Researcher: The target is a bacterial lipocalin-like domain-containing protein. The site spans several strands and loops, including the tail at the end of its chain.

Target sequence: MKHYALILVTFLVFSCSADPKTYIEHINGYWEIEEVTLHNGEKKAYNYNDTIDYFEINDSLNGFRKKLKPNFSGTFETSKDVENIKLVLENDSLNIYYTTPFSKWKETVLLATKEQLKIVNQNKHVYLYKRYQPLDLD

Starting design, an 80-residue helical minibinder: QSPYLNPRLLNVLQFLLPKYKREAKEQGQEELVDGPEEDVVEAVFKMFLAQFGLPESELTEKQRNRVKDTLRFVVREYRQ

Folding the sequences together gives this model.
Amino acid sequence: MKHYALILVTFLVFSCSADPKTYIEHINGYWEIEEVTLHNGEKKAYNYNDTIDYFEINDSLNGFRKKLKPNFSGTFETSKDVENIKLVLENDSLNIYYTTPFSKWKETVLLATKEQLKIVNQNKHVYLYKRYQPLDLD
Amino acid sequence: QSPYLNPRLLNVLQFLLPKYKREAKEQGQEELVDGPEEDVVEAVFKMFLAQFGLPESELTEKQRNRVKDTLRFVVREYRQ
Repeated sequence: MKHYALILVTFLVFSCSADPKTYIEHINGYWEIEEVTLHNGEKKAYNYNDTIDYFEINDSLNGFRKKLKPNFSGTFETSKDVENIKLVLENDSLNIYYTTPFSKWKETVLLATKEQLKIVNQNKHVYLYKRYQPLDLD
Repeated sequence: QSPYLNPRLLNVLQFLLPKYKREAKEQGQEELVDGPEEDVVEAVFKMFLAQFGLPESELTEKQRNRVKDTLRFVVREYRQ
């Protein structure tokens, strides 16, 4: 009992705030847009969108983002719109650097957990995502 | 029939019905959207199956009825 109580207290103390390094382990996977907040504070909510964002990042923090269309079989129709990405920890922030043949830009991860991803672009638009959940007819 | 609405299913069908109208208009067939309710329900139901890559044989009768009943509600609301 004493050892569990000590462990519990230590765990609670060390989990008071999020370290941007902890975001990295949650970014991979399938995300659907829930809300966009514009730089002026105006919000647009999404009840459903027929495409989702997919992130695939390797251990060297390189990878890509692309748009996918989900289906019930658990597969996705792919698009050719692929953006190469690199994650960089800098100035206590986790940044996403995007590269295409025609442009380069940066976004910053504001939050990444098992269930939420929040990203701000350079125009101060904030994108809030939730994990993709398949439709359940039961 | 169900005492509970399926909010995610409702949102999907509320997305698909306007999409059906746009696609019908692009093909010069917009009048189909104002046709018999069951014809519209069947057309959008086929879009639903295609959207999710789901053959109709994979749905139980109960699942199919839930989708079609929800779709009837969506069509009726859309026409108001």

Modeller: The structures and changes in binding I describe are all computed, not measured. Each mutant is made from the running best and compared with it.

Researcher: Take Gln51→Asn, in the binder's helix 3.

Modeller: It ranks better and becomes the running best. The shorter amide keeps the hydrogen bond to target Tyr48, and binder Arg8 now also rests against that ring. A snugger fit around the tyrosine may be the reason.

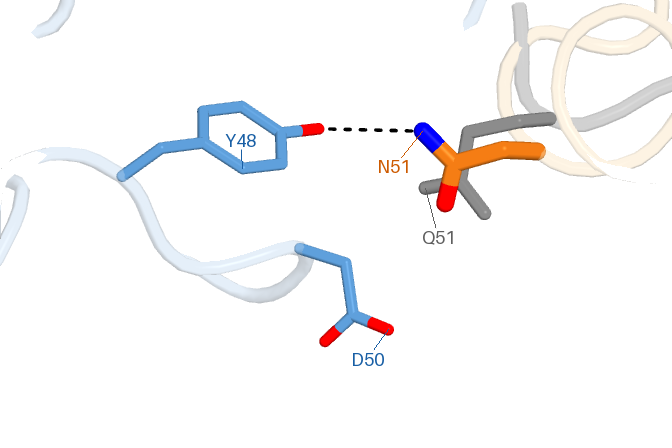
Gln51→Asn beside target Tyr48 and Asp50, with the old side chain gray, the new one orange and target residues blue. Only one of the repeated predictions is pictured each time, with dashes for its possible hydrogen bonds; a bond that most other predictions lack is treated as absent in the text.

Researcher: And Phe52→Val, next door?

Modeller: That ranks worse. Phe52 lies against target Phe72 and Leu135 and forms a backbone hydrogen bond with Phe72. The mutant cannot be placed reliably, but valine is probably too small to bridge those hydrophobic residues.

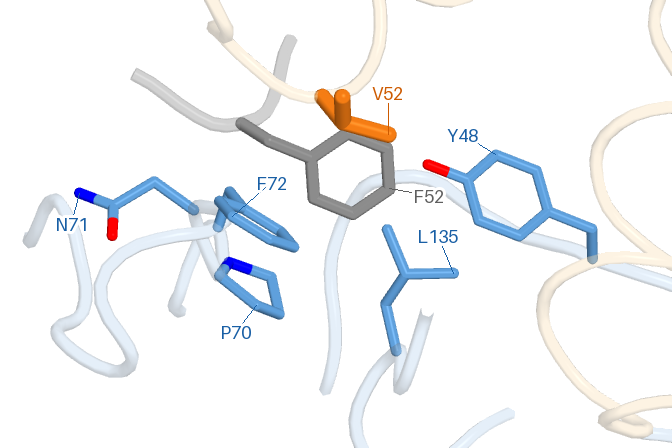
Phe52→Val with target Phe72 and Leu135.

Researcher: What about Arg8→Ile/Val67→Ile, in helices 1 and 4?

Modeller: Predicted affinity is far lower. Arg8 forms a salt bridge with target Glu32 and a hydrogen bond to the Gln133 backbone, neither of which an isoleucine side chain can supply. Val67 touches target Leu137. With an uncertain pose and paired replacements, the blame cannot be divided.

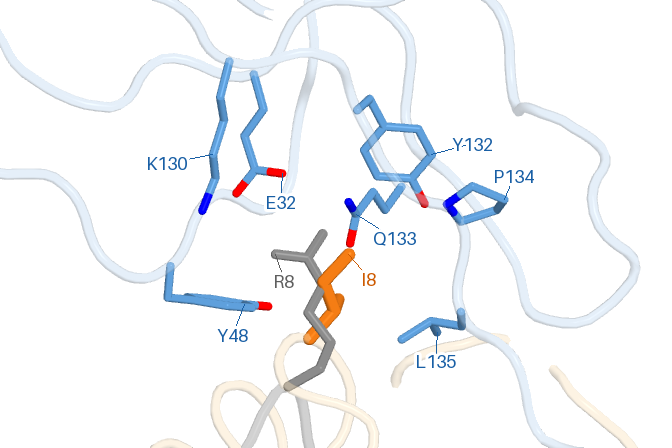
Arg8→Ile with target Glu32, Gln133 and Leu135.

Researcher: Arg8→Met/Leu59→Asn?

Modeller: It comes out far behind in the prediction, without a dependable pose. Methionine has much of arginine's reach but no charge to pair with target Glu32. Loop residue Leu59 only grazes target Leu137, so I suspect the lost charge, though neither replacement is isolated.

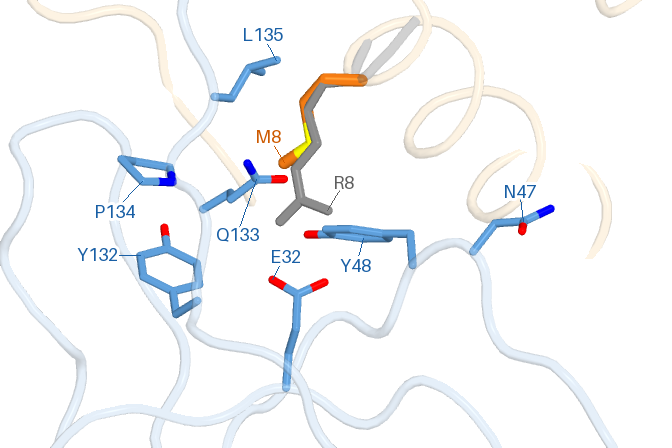
Arg8→Met laid onto the earlier pose, near target Glu32 and Gln133.

Researcher: How does Val67→Leu fare?

Modeller: It ranks lower. Valine nestles against target Leu137, while the mutant's position is unresolved. Leucine is also hydrophobic, so its extra length may be the difficulty.

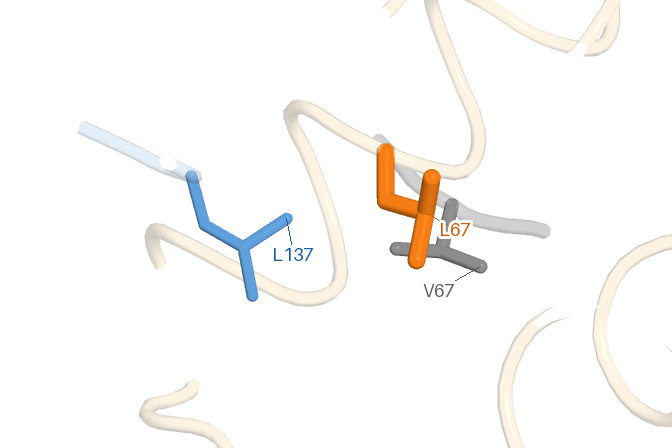
Val67→Leu beside target Leu137.

Researcher: Consider Phe48→Leu/Phe52→Leu, both in helix 3.

Modeller: The mutant is much less likely to bind, by the model. Binder Phe48 covers target Leu135 and Leu137, and Phe52 covers Phe72 and Leu135. No clear pose emerges, but smaller side chains plausibly leave gaps over this patch.

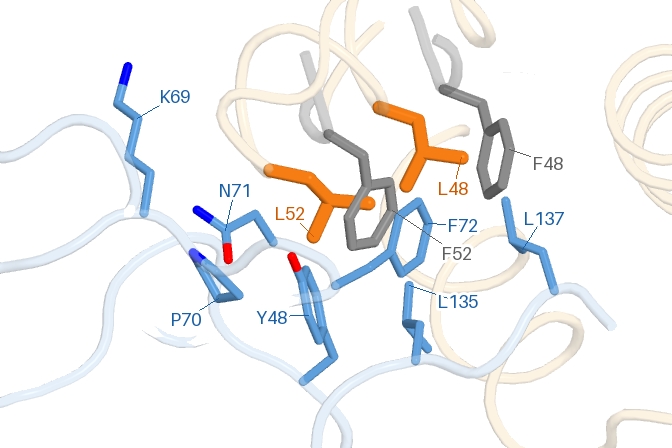
Phe48→Leu/Phe52→Leu with target Phe72, Leu135 and Leu137.

Researcher: In helix 1, Val12→Ser/Phe15→Glu?

Modeller: It ranks far worse and has no trustworthy pose. Both original residues lean on target Tyr48, and Phe15 also on Asn49 and Asp50. Polar replacements give up that hydrophobic cover, and glutamate may repel Asp50.

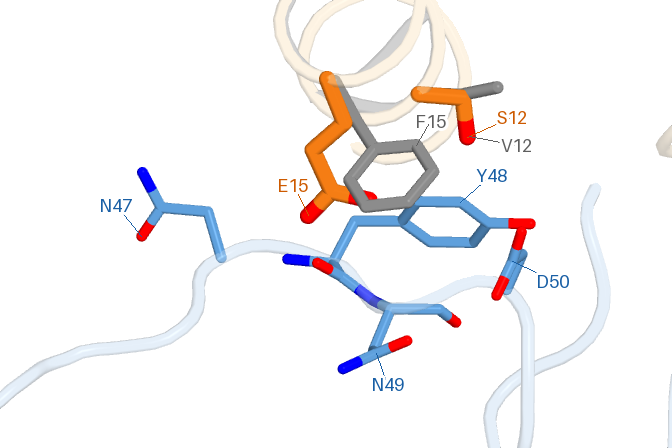
Val12→Ser/Phe15→Glu laid onto the earlier pose, near target Tyr48 and Asp50.

Researcher: And Phe15→Leu alone?

Modeller: Predicted affinity is much lower, and the placement is uncertain. Hydrophobicity seems insufficient here: the target stretch from Tyr48 to Asp50 appears to suit a broad, flat ring.

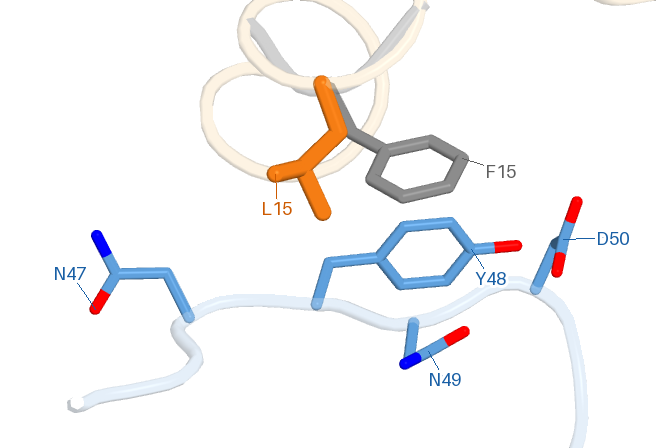
Phe15→Leu laid onto the earlier pose, near target Tyr48, Asn49 and Asp50.

Researcher: What does Phe52→Leu do by itself?

Modeller: It ranks far lower, again without a settled pose. This replacement suffices for a large loss, so the earlier pair says little about binder Phe48. Like valine, leucine probably cannot match the ring against target Phe72 and Leu135, though the contacts don't explain why it fares worse.

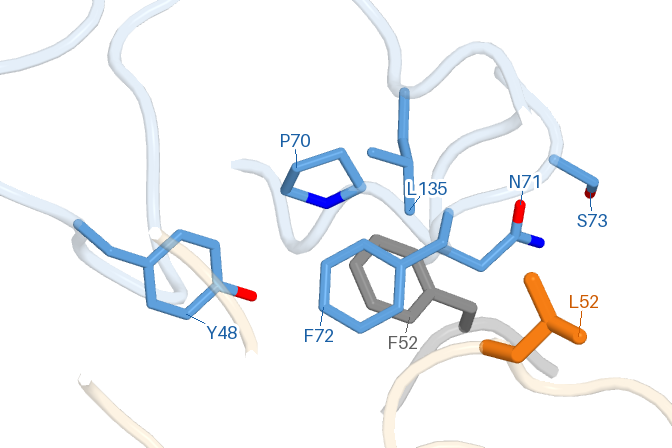
Phe52→Leu with target Phe72 and Leu135.

Researcher: Leu54→Tyr, in the loop after helix 3?

Modeller: That comes out far behind in the prediction. Leu54 sits against target Phe72. Tyrosine may be too bulky for the space, but there is no reliable pose to confirm it.

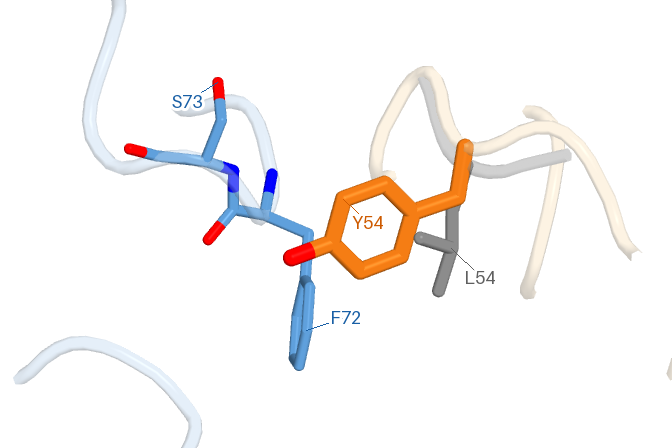
Leu54→Tyr laid onto the earlier pose, near target Phe72 and Ser73.

Researcher: Back in helix 1, Arg8→Lys/Phe15→Trp?

Modeller: This ranks higher and is the new running best. Lys8 keeps the bonds to target Glu32 and Gln133, adds contact with Pro134, and avoids arginine's close approach to the like-charged Lys130. Trp15 lays a larger ring over target Tyr48 and Asp50.

Binder Asn11 also gains a hydrogen bond to the target's Asn47 backbone, while binder Lys19 loses its salt bridge to Asp50 and Phe52 its packing on Phe72. Either replacement could account for the improvement.

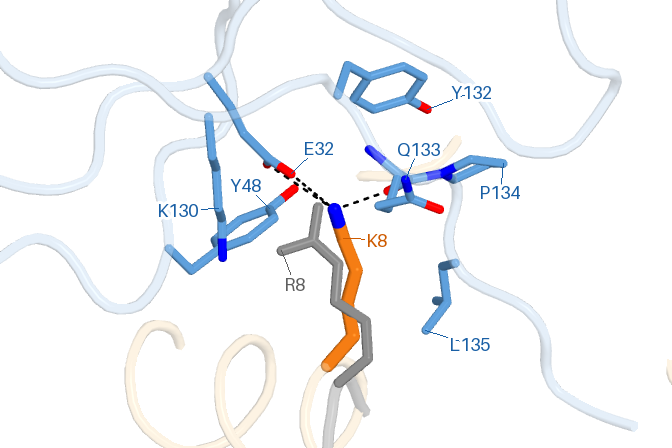
Arg8→Lys with target Glu32, Lys130, Gln133 and Pro134.

Researcher: Leu59→Met?

Modeller: It ranks about the same, so leucine stays. Either side chain merely brushes target Leu137, which probably leaves little to gain or lose.

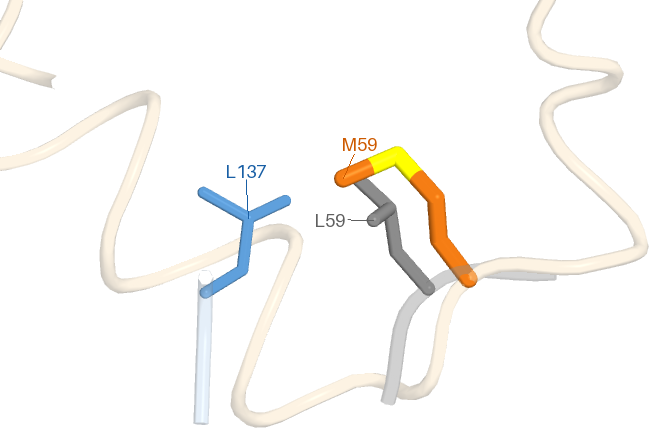
Leu59→Met near target Leu137.

Researcher: And Leu54→Ile?

Modeller: Predicted affinity is essentially unchanged, and the running best stands. Isoleucine still meets target Phe72, although binder Asn51 loses its hydrogen bond to target Tyr48. Set beside tyrosine, this suggests a spot sized for a medium aliphatic side chain.

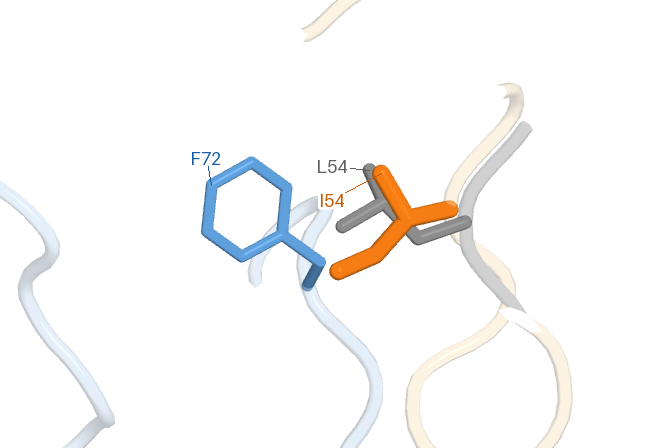
Leu54→Ile beside target Phe72.

Researcher: What about Gly53→Arg, in the same loop?

Modeller: It is more likely to bind, by the model, and is carried forward. Glycine has no lasting contact. Arginine hydrogen-bonds to target Asn71 and the backbone of Lys69 and Pro70, and lies against Glu77. Its long side chain, tipped with hydrogen-bond donors, seems to reach an unused polar surface. Binder Phe52 also regains its packing on target Phe72.

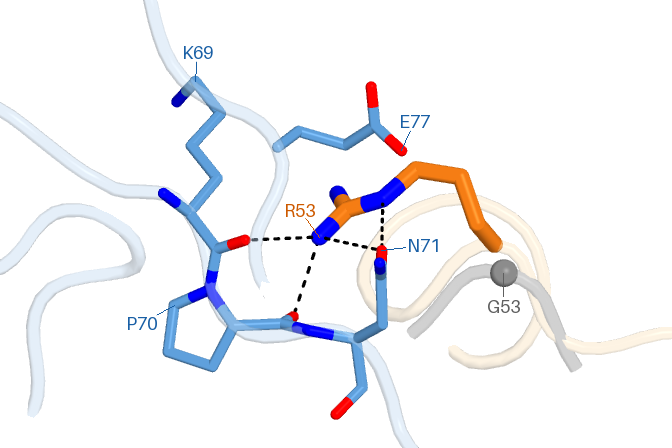
Gly53→Arg with target Lys69, Pro70, Asn71 and Glu77.

Researcher: Trp15→Lys?

Modeller: That ranks far worse, with no dependable pose. Lysine could in principle pair with target Asp50, but it gives up the ring covering Tyr48. As with leucine and glutamate, the missing aromatic face is the likely cause.

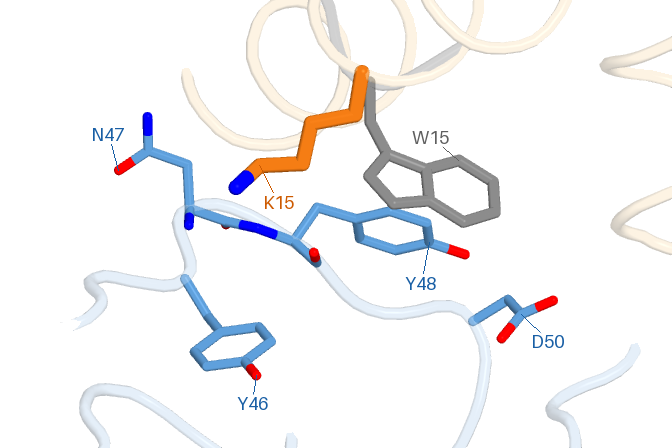
Trp15→Lys laid onto the earlier pose, near target Tyr48 and Asp50.

Researcher: Arg66→Leu, in helix 4?

Modeller: It comes out ahead in the prediction and becomes the running best. Arginine's hydrogen bonds to the backbone of target Leu137 and Asp138 give way to leucine packing against Leu137, and binder Lys8 slips off target Pro134. Exposed hydrogen bonds compete with water, so covering the hydrophobic side chain may be worth more.

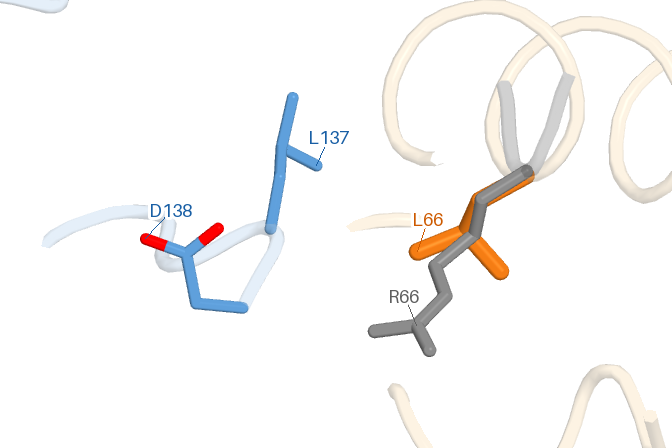
Arg66→Leu with target Leu137 and Asp138.

Researcher: Phe52→Ala/Arg53→Met?

Modeller: Predicted affinity is far lower. Ala52 still touches target Phe72 but loses Leu135 and the backbone hydrogen bond. Met53 only skims target Asn71, with arginine's hydrogen bonds gone. Binder Val12, Phe48 and Asn51 now meet target Phe72, while Leu54 leaves it and Asn51 loses its bond to Tyr48. The rearrangement apparently cannot compensate, and both replacements may contribute.

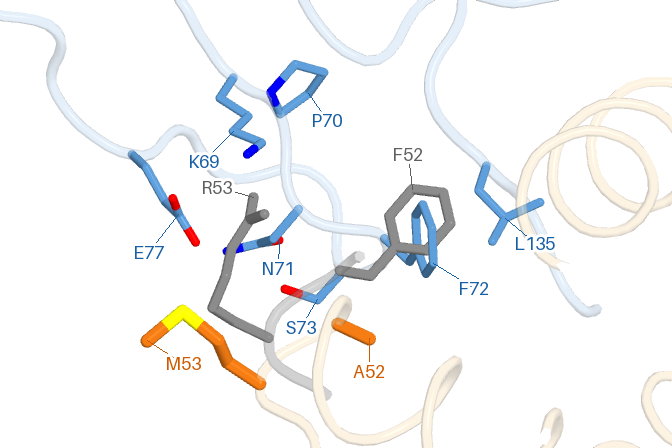
Phe52→Ala/Arg53→Met with target Asn71, Phe72, Glu77 and Leu135.

Researcher: And Asn6→Gln, in the loop before helix 1?

Modeller: It ranks far lower. Asn6 hydrogen-bonds to the backbone of target Asp136, which glutamine hardly reaches. The extra carbon probably misplaces the amide. Binder Arg53 trades packing for a salt bridge with target Glu77, but that does not offset the loss.

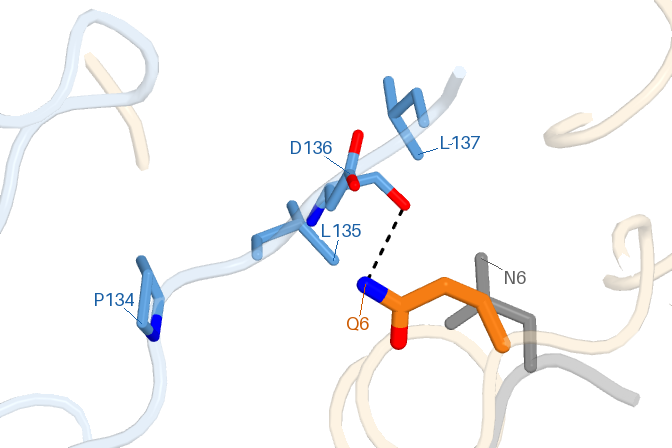
Asn6→Gln with target Leu135, Asp136 and Leu137.

Researcher: Which design is best overall?

Modeller: The one carrying Arg8→Lys/Phe15→Trp/Gln51→Asn/Gly53→Arg/Arg66→Leu. It ranks far better than the start, and its interface is predicted with confidence.

Final sequence: QSPYLNPKLLNVLQWLLPKYKREAKEQGQEELVDGPEEDVVEAVFKMFLANFRLPESELTEKQRNLVKDTLRFVVREYRQ

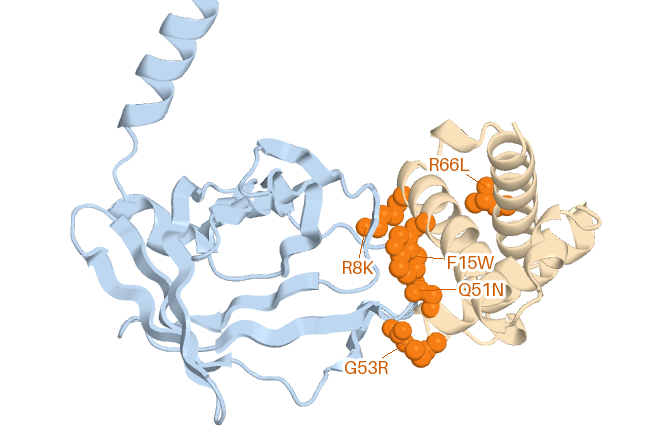
The whole final complex, with the target pale blue, the binder pale orange and side chains that differ from the start as orange spheres.

Researcher: So what does this target want from a binder?

Modeller: The predictions favor aromatic rings at binder positions 15 and 52: tryptophan or phenylalanine over target Tyr48 and Asp50, and phenylalanine between Phe72 and Leu135. Around them they favor hydrophobic packing, with binder Leu9, Phe48, Leu66 and Val67 along target Leu135 and Leu137, Val12 on Tyr48, and leucine or isoleucine at position 54 against Phe72.

The favored polar partners are a positive residue at binder position 8 for target Glu32, arginine at 53 for the Lys69 to Asn71 stretch, and asparagines at 6 and 51 for the Asp136 backbone and Tyr48.

They argue against non-aromatic residues at 15 or 52, tyrosine at 54, leucine at 67 and glutamine at 6. Losing the charge at position 8 also looks costly, though that appears only alongside other replacements.